# Tuning an antibody Fv against a Vibrio GNAT acetyltransferase

The starting design is an antibody Fv modelled against a GNAT-family acetyltransferase from Vibrio. All structures and binding effects here are computed, not measured.

Target: MTMEWLPAEDKHFARVLTRTNMTPYYDKYGIHWDDEMFDESWLHFDNFEIYNSGQRVGIVRFSHDDNAVYLRDLQIDAHHQNKGAGAATIHFAKQYCQQAAKSELRLRVFSDNPAKALYERLGFVTVGTDDSLIRMATPV

Starting Fv, numbered sequentially along each chain: VH: QVKLQQSGAEFVKAGASVKLSCKTSGYSFTNYGMHWVKQSPGQGLEWIGEIDPGDGKTNYNQKFKGKATLTVDKSSSTAYMHLNSLTSEDSAVYYCTSVKFNYSSWGQGTTVTVSS VL: DIELTQSPLSLPVSLGDQASISCTSSQSPDDDDAFSFFHWYLQKPGQSPKLLIYTVSNLASGVPDRFSGSGSGTDFTLKISRVEAADLGIYFCSQLAPRSYTFGGGTKLEIK

A model of the two together, with the target as the first chain:
């Protein structure tokens, strides 16, 4: 397994993947998916494509503030899920956080999303809840 | 090295149109939003609009809808702004700027002078 | 629409003085489901604006550490610990948000 995280250039791939993976949660929790909001965030966030052995398998996207890096989006294509790409990408995110000189990595995840358990195994703890979303953080 | 090189000064008559250019180099053109900003003499900065260089989608400040039209040419990594129906109130320095949460680079500005 | 109110509009100083510039936003950049980013720019005479501080307090590349930014909620401050001649010009706060980019009215830092 040879993982690479490269600056993203394909907004359409990222939008479709994110919408596909997140629509079940959005529908369940009554949240409207907005292609335009995704497209606006694309212009502003630091966007990466995830490659495994030369194959594009997902995206990971960041922003940061004073103290923390925010993992805004981590999406793995369904055919490549549960094969370690998510965990490897969280390690990349911790390196990104260190390189940005931030002390904490933060994310939000739906409480019934299996990714929550992955984040817990990788050192994230719950720090709050906003409706259907759980805020998680780890020191870096 | 990131560079935003804008076209030269424009001296035009009221009622005319002008097309300004902003040629970029030193970064991936499609990875950053491109914005245009107006600076009138003695005034602050006014956002005109933004364009996504990857697909050409635009958003405009309501004040500039109908006045400005933003386009891009991906093959030359160049952004354009067309200003129509010029009046003396359009006389200003116009900047292109590429910006994200942690980054901003500005062109040198293009002065547009509109005469009656 | 986001509005940014800067104060003061003019800030006369002597070289070596400490300087402080305030900016108040009508909408906090800390909104959980929206993104927006608060930046500071310096425009020196005859030049285009240049990024000084991104996302409230982070120094842009090449910016000396006598500059600092702080703030939370809607109130933000730029400080210069010891003003040098190279710091003279107009300072703008800004807020980049979805379909919106707003600038403060500017603060002219000039010699007394």
């Amino acid at each position: 397994m040879t993982m690479e995280w490269l600056p993203a250039e394909d907004k359409h791939f990222a939008r479709v993947l994110t919408r596909t993976n997140m629509t079940p949660y959005y529908d369940k929790y009554g949240i409207h998916w907005d292609d335009e909001m995704f497209d606006e965030s694309w212009l502003h966030f630091d966007n990466f494509e995830i490659y495994n052995s030369g194959q594009r398998v997902g995206i990971v996207r960041f922003s940061h503030d004073d103290n923390a890096v925010y993992l805004r989006d981590l999406q793995i294509d369904a055919h490549h899920q549960n094969k370690g790409a998510g965990a490897a990408t969280i390690h990349f995110a911790k390196q990104y956080c260190q390189q940005a000189a931030k002390s904490e990595l933060r994310l939000r995840v739906f409480s019934d999303n299996p990714a929550k358990a992955l984040y817990e195994r990788l050192g994230f703890v719950t720090v709050g809840t906003d409706d259907s979303l759980i805020r998680m953080a780890t020191p870096v | 090295q990131v560079k935003l090189q804008q076209s030269g000064a424009e001296f035009v008559k009221a009622g005319a149109s002008v097309k300004l250019s902003c040629k970029t180099s030193g970064y991936s053109f499609t990875n950053y939003g491109m914005h245009w900003v107006k600076q009138s003499p003695g005034q602050g900065l006014e956002w005109i609009g933004e364009i996504d260089p990857g697909d050409g989608k635009t958003n405009y400040n309501q004040k500039f809808k109908g006045k400005a039209t933003l386009t891009v040419d991906k093959s030359s990594s160049t952004a354009y702004m067309h200003l129509n129906s010029l009046t003396s109130e359009d006389s200003a320095v116009y900047y292109c700027t590429s910006v994200k949460f942690n980054y901003s680079s500005w062109g040198q500005g293009t002065t547009v002078t509109v005469s009656s | 629409d986001i509005e940014l109110t800067q104060s003061p509009l003019s800030l006369p100083v002597s070289l070596g003085d400490q300087a402080s510039i305030s900016c108040t936003s009508s909408q906090s950049p800390d909104d959980d489901d929206a993104f927006s980013f608060f930046h500071w720019y310096l425009q020196k005479p005859g030049q285009s604006p240049k990024l000084l501080i991104y996302t409230v307090s982070n120094l842009a590349s090449g910016v000396p550490d006598r500059f600092s930014g702080s703030g939370s909620g809607t109130d933000f401050t730029l400080k210069i610990s010891r003003v040098e001649a190279a710091d003279l010009g107009i300072y703008f706060c800004s807020q980049l948000a979805p379909r919106s980019y707003t600038f403060g009215g500017g603060t002219k830092l000039e010699i007394k």

The Fv sits over the target's helical stretch from Glu36 to His44, which light-chain Phe35 lies against. Heavy-chain Asp52 and Asp55 form salt bridges with target Lys11, while CDR-H3 and CDR-L2 reach target Ser63 to Asp66. Each trial is compared with the parent, meaning the best design so far.

## Trial 1

Heavy-chain S28I, N31D, E50K and N59G send computed binding sharply down. Lys50 could relieve repulsion with target Glu40, but the other mutations replace hydrogen-bond partners of target Glu9, Ala8 and Glu40. No reliable pose emerges, so the cause stays uncertain.

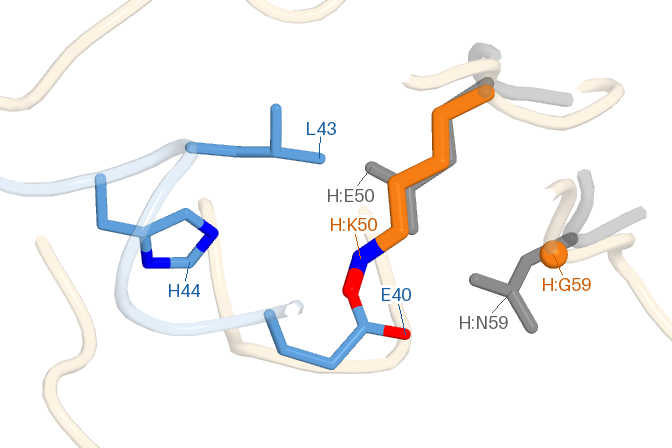
Heavy-chain E50K and N59G near target Glu40, Leu43 and His44, with old side chains gray, new ones orange and target residues blue. Here and below, any dashes link polar atoms that lie close in one sampled model; the text follows the consensus of the predictions, so the two can differ.

## Trial 2

Heavy-chain E50R and K100T with light-chain F35M and R99Y are computed to be unfavorable. Arg50 gains a salt bridge to target Glu40, and Tyr99 adds contact with target Met37. However, Met35 and Thr100 both give up packing against target His44, which may outweigh those gains.

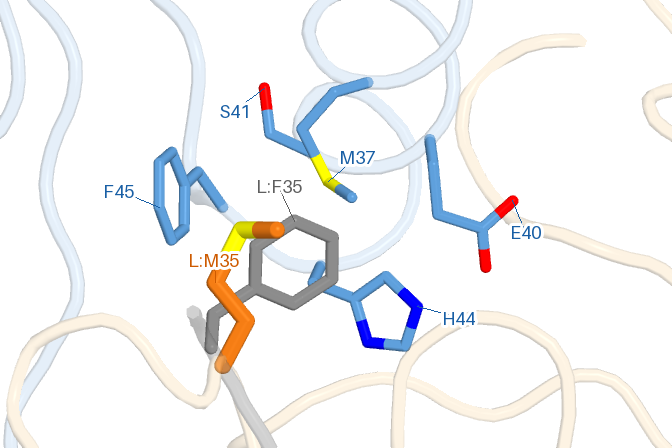
Light-chain F35M beside target Met37, Glu40, Ser41, His44 and Phe45.

## Trial 3

With light-chain R99F alone, computed binding goes up. Phe99 keeps the backbone hydrogen bond and packing with target Glu40 and extends to target Glu36 and Met37. The ring probably covers this helix face better than flexible arginine, which formed no salt bridge here. Phe99 carries forward.

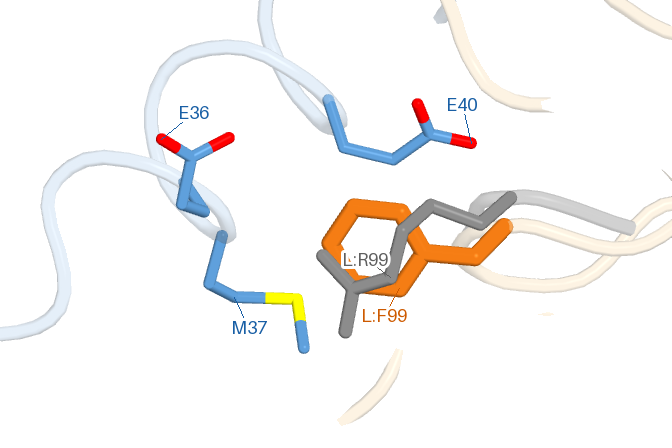
Light-chain R99F beside target Glu36, Met37 and Glu40.

## Trial 4

Heavy-chain F101S plus light-chain Y54R is computed to be favorable, and both are kept. Serine gives up phenylalanine's broad packing but hydrogen-bonds to the backbone of target His64, and light-chain Asn58 gains contact with target Asp66. Framework Arg54 leaves target His64 and sits near the like-charged target Lys102, so serine seems the likelier contributor.

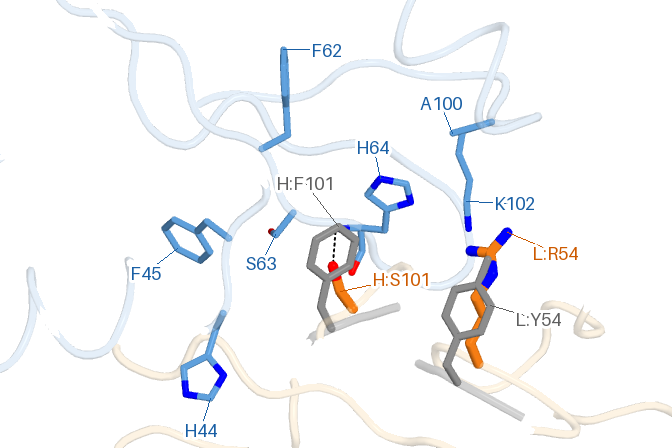
Heavy-chain F101S and light-chain Y54R around target Ser63, His64 and Lys102.

## Trial 5

Combining heavy-chain T30Y and D52L with light-chain F35Y and P98F drives computed binding far down. The complex cannot be placed with confidence. Leu52 cannot keep the salt bridge to target Lys11, and the larger rings may crowd the interface.

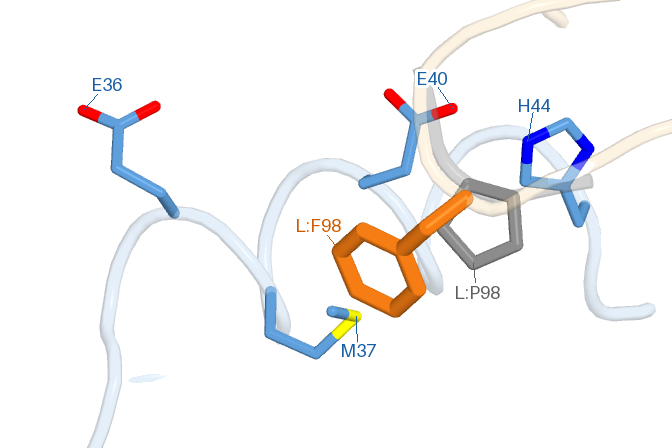
Light-chain P98F, overlaid on the parent's pose, near target Glu36, Met37, Glu40 and His44.

## Trial 6

Heavy-chain S28G and T30V with light-chain L96V and F99L are computed to be strongly unfavorable. The heavy-chain positions only graze target Glu9 in the parent, so shrinking the light-chain residues against target His44 and Met37 is more suspect. There is no dependable pose to confirm this.

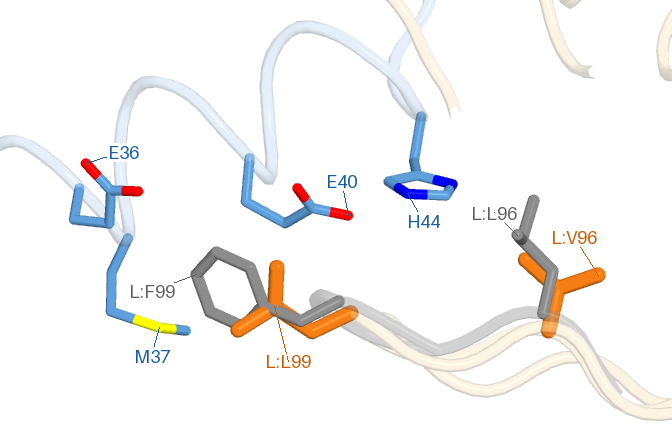
Light-chain F99L and L96V near target Glu36, Met37, Glu40 and His44.

## Trial 7

Computed binding goes down steeply with heavy-chain G33A and light-chain F99I. Ala33 adds a methyl group near target Leu43, while branched Ile99 may cover the target helix poorly compared with a flat ring. Without a trustworthy pose, either could be responsible.

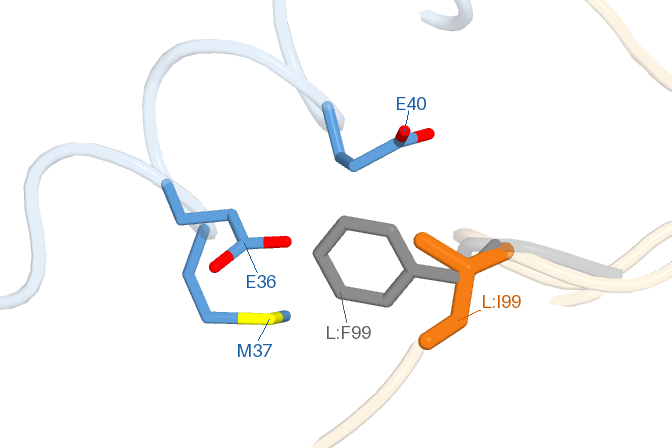
Light-chain F99I near target Glu36, Met37 and Glu40.

## Trial 8

Heavy-chain G33Y with light-chain F37Q, T55N and N58W is computed to be very unfavorable, leaving no credible pose. The mutations remove Phe37's ring from target His44 and replace Asn58, which hydrogen-bonds to target Asp66 and Lys102. Tyr33 may also be too large beside target Leu43.

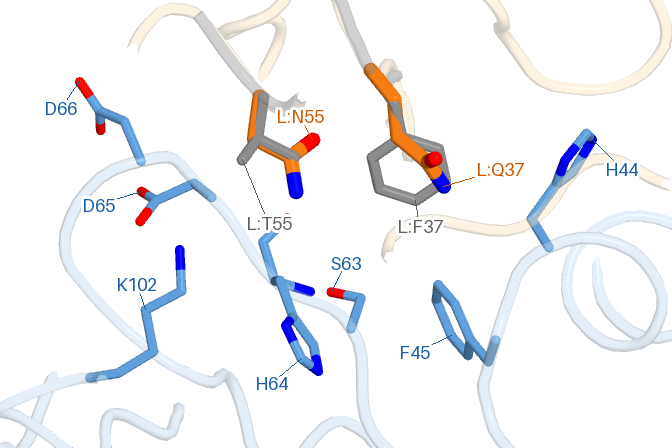
Light-chain F37Q and T55N, overlaid on the parent's pose, near target His44, Ser63 and Asp65.

## Trial 9

After heavy-chain G33R and V99A, computed binding drops heavily. Both parent residues only brush target Leu43, so lost contacts explain little. Arginine may not fit in glycine's place, though the pose is too uncertain to tell.

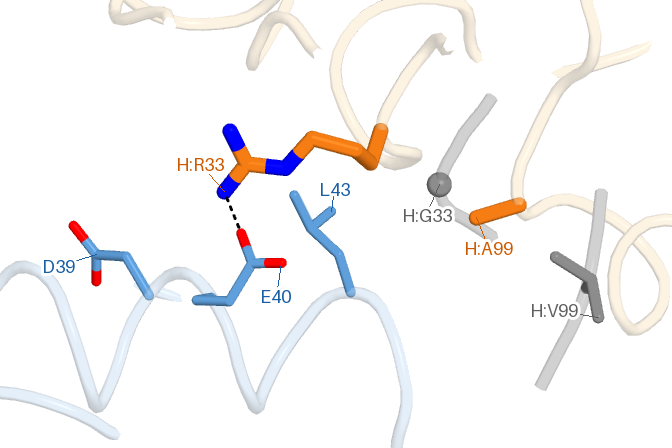
Heavy-chain G33R and V99A near target Asp39, Glu40 and Leu43.

## Trial 10

Light-chain A34T, R54Y, A97T and Y101L raise computed binding and all enter the parent. Restoring Tyr54 replaces likely repulsion from target Lys102 with a hydrogen bond, and Thr34 picks up target Met37. Thr97 and Leu101 make little or no contact. Retaining heavy-chain Ser101 without Arg54 fits the reading of trial 4.

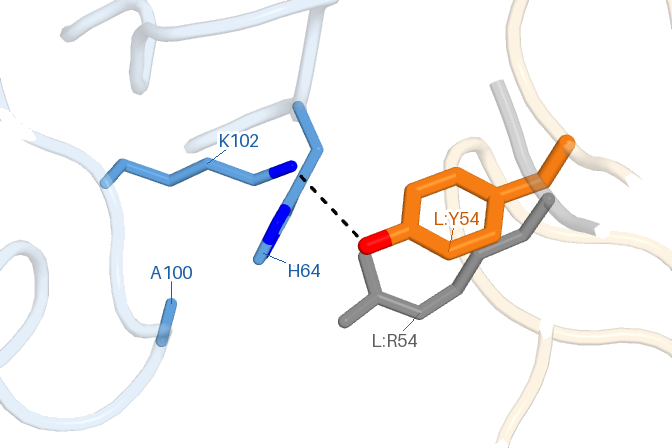
Light-chain R54Y near target His64, Ala100 and Lys102.

## Trial 11

The set of heavy-chain D52S and D55Q with light-chain F35L and F99I is computed to be highly unfavorable. It removes the acids paired with target Lys11 and the rings lying against the target helix. Either loss could explain why no convincing pose forms.

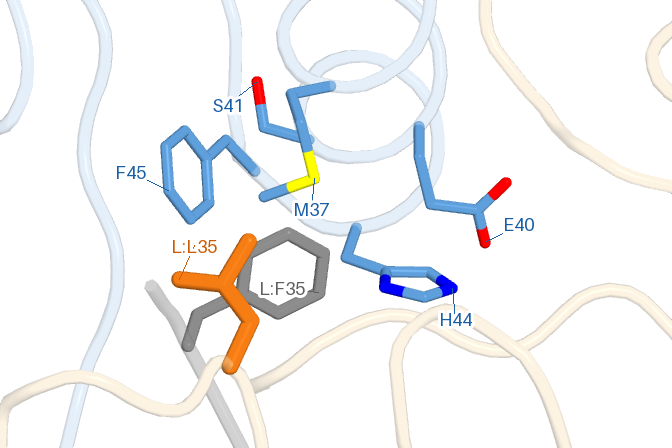
Light-chain F35L near target Met37, Glu40, Ser41, His44 and Phe45.

## Trial 12

Heavy-chain Y32L, G33A and P53G with light-chain S100T push computed binding up and carry forward. Ala33 rests against target Leu43, where glycine made a backbone hydrogen bond, and Leu32 skims the same residue. Gly53 and Thr100 make no lasting contact. Heavy-chain Asn31 gains hydrogen bonds to target Ala8 and Trp42, although light-chain Tyr54 loses its bond to target Lys102. Alanine fits here, which shifts suspicion in trial 7 toward F99I.

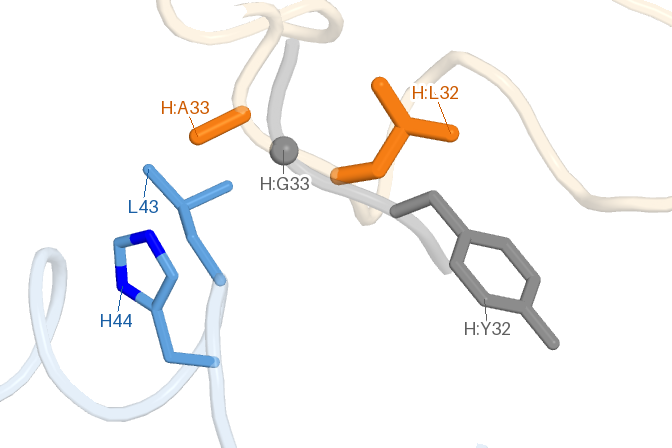
Heavy-chain G33A and Y32L beside target Leu43 and His44.

## Trial 13

Computed binding goes down with heavy-chain S101L and light-chain D32E, F37Y and T55L. Leu101 loses serine's hydrogen bond to the target His64 backbone, and Glu32 trades a salt bridge with target Arg108 for one with Arg135. Tyr37 bonds to the target His44 backbone but drops target Phe45 and Ser63, while Leu55 moves from target Asp65 to His64. The new contacts apparently fail to compensate.

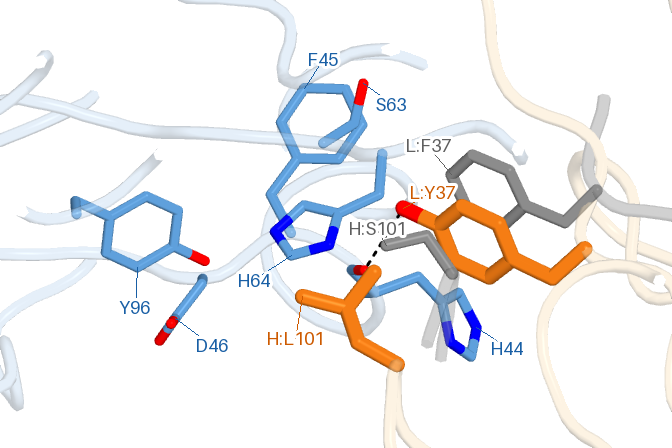
Light-chain F37Y and heavy-chain S101L around target His44, Phe45, Ser63 and His64.

## Trial 14

Heavy-chain N31K and K57N with light-chain D32H and N58Y are computed to be markedly unfavorable. Lys31 gains a salt bridge to target Glu9 but loses the bonds to target Ala8 and Trp42, and Asn57 lets go of target Glu36. His32 forfeits the salt bridge to target Arg108, while Tyr58 loses hydrogen bonds to target Asp65 and Lys102. Added packing seems a poor substitute for these polar links.

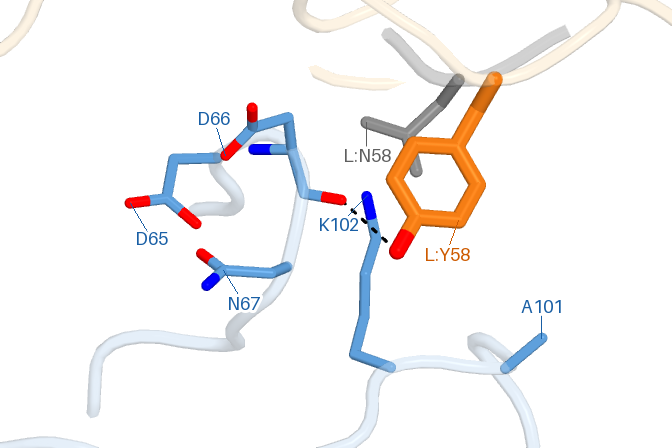
Light-chain N58Y near target Asp65, Asp66 and Lys102.

## Trial 15

With heavy-chain H35T and K100S plus light-chain V56Y and P98D, computed binding falls a long way. The pose shifts, Thr35 loses histidine's hydrogen bond to target His44, and Ser100 lacks lysine's bonds to the backbone of target Leu43 and Phe45. Asp98 leaves target Met37, and Tyr56 adds no contact. A loosened hold on the helix end is a plausible cause.

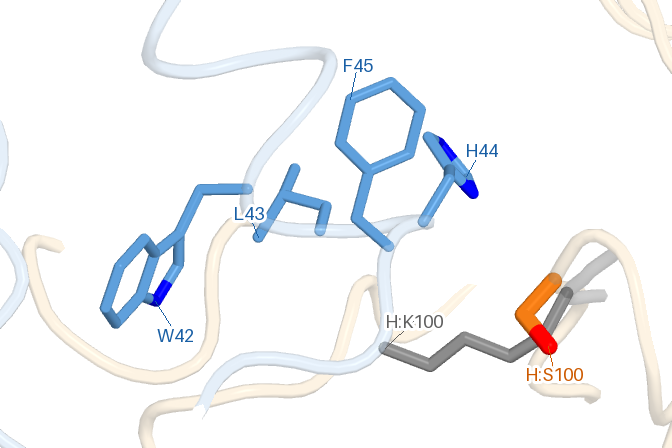
Heavy-chain K100S near target Trp42, Leu43, His44 and Phe45.

## What the target wants

The best design overall comes from trial 12 and is predicted to bind far better than the start. It carries heavy-chain Y32L, G33A, P53G and F101S, and light-chain A34T, A97T, R99F, S100T and Y101L.

Final Fv: VH: QVKLQQSGAEFVKAGASVKLSCKTSGYSFTNLAMHWVKQSPGQGLEWIGEIDGGDGKTNYNQKFKGKATLTVDKSSSTAYMHLNSLTSEDSAVYYCTSVKSNYSSWGQGTTVTVSS VL: DIELTQSPLSLPVSLGDQASISCTSSQSPDDDDTFSFFHWYLQKPGQSPKLLIYTVSNLASGVPDRFSGSGSGTDFTLKISRVEAADLGIYFCSQLTPFTLTFGGGTKLEIK

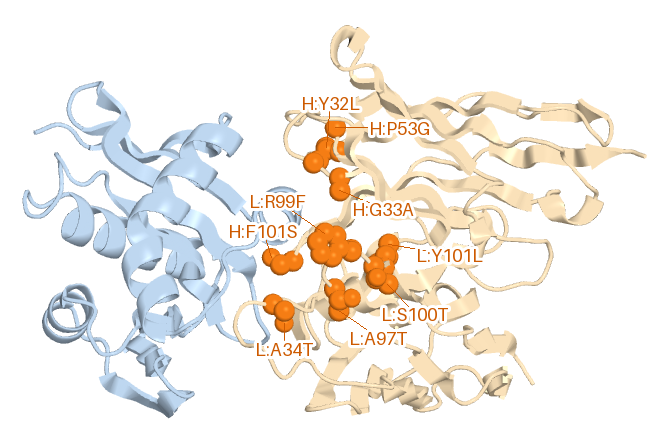
The final complex, with the target pale blue, the binder pale orange and side chains differing from the start as orange spheres.

The predictions favor aromatic cover from target Glu36 to Phe45, supplied by light-chain Phe35, Phe37 and Phe99. Only R99F was tested alone, so the other preferences are inferences. Target Leu43 seems to suit a small neighbor such as heavy-chain Ala33, and target His64 a small polar one such as heavy-chain Ser101.

The favored designs also keep acids facing the target's basic residues: heavy-chain Asp52 and Asp55 at Lys11, and light-chain Asp32 at Arg108. They retain the hydrogen bonds of heavy-chain Asn31, His35 and Lys100 and light-chain Asn58.

The predictions argue against bulk at heavy-chain position 33, aliphatic replacements at light-chain positions 35 and 99, and giving up established hydrogen bonds for an extra salt bridge.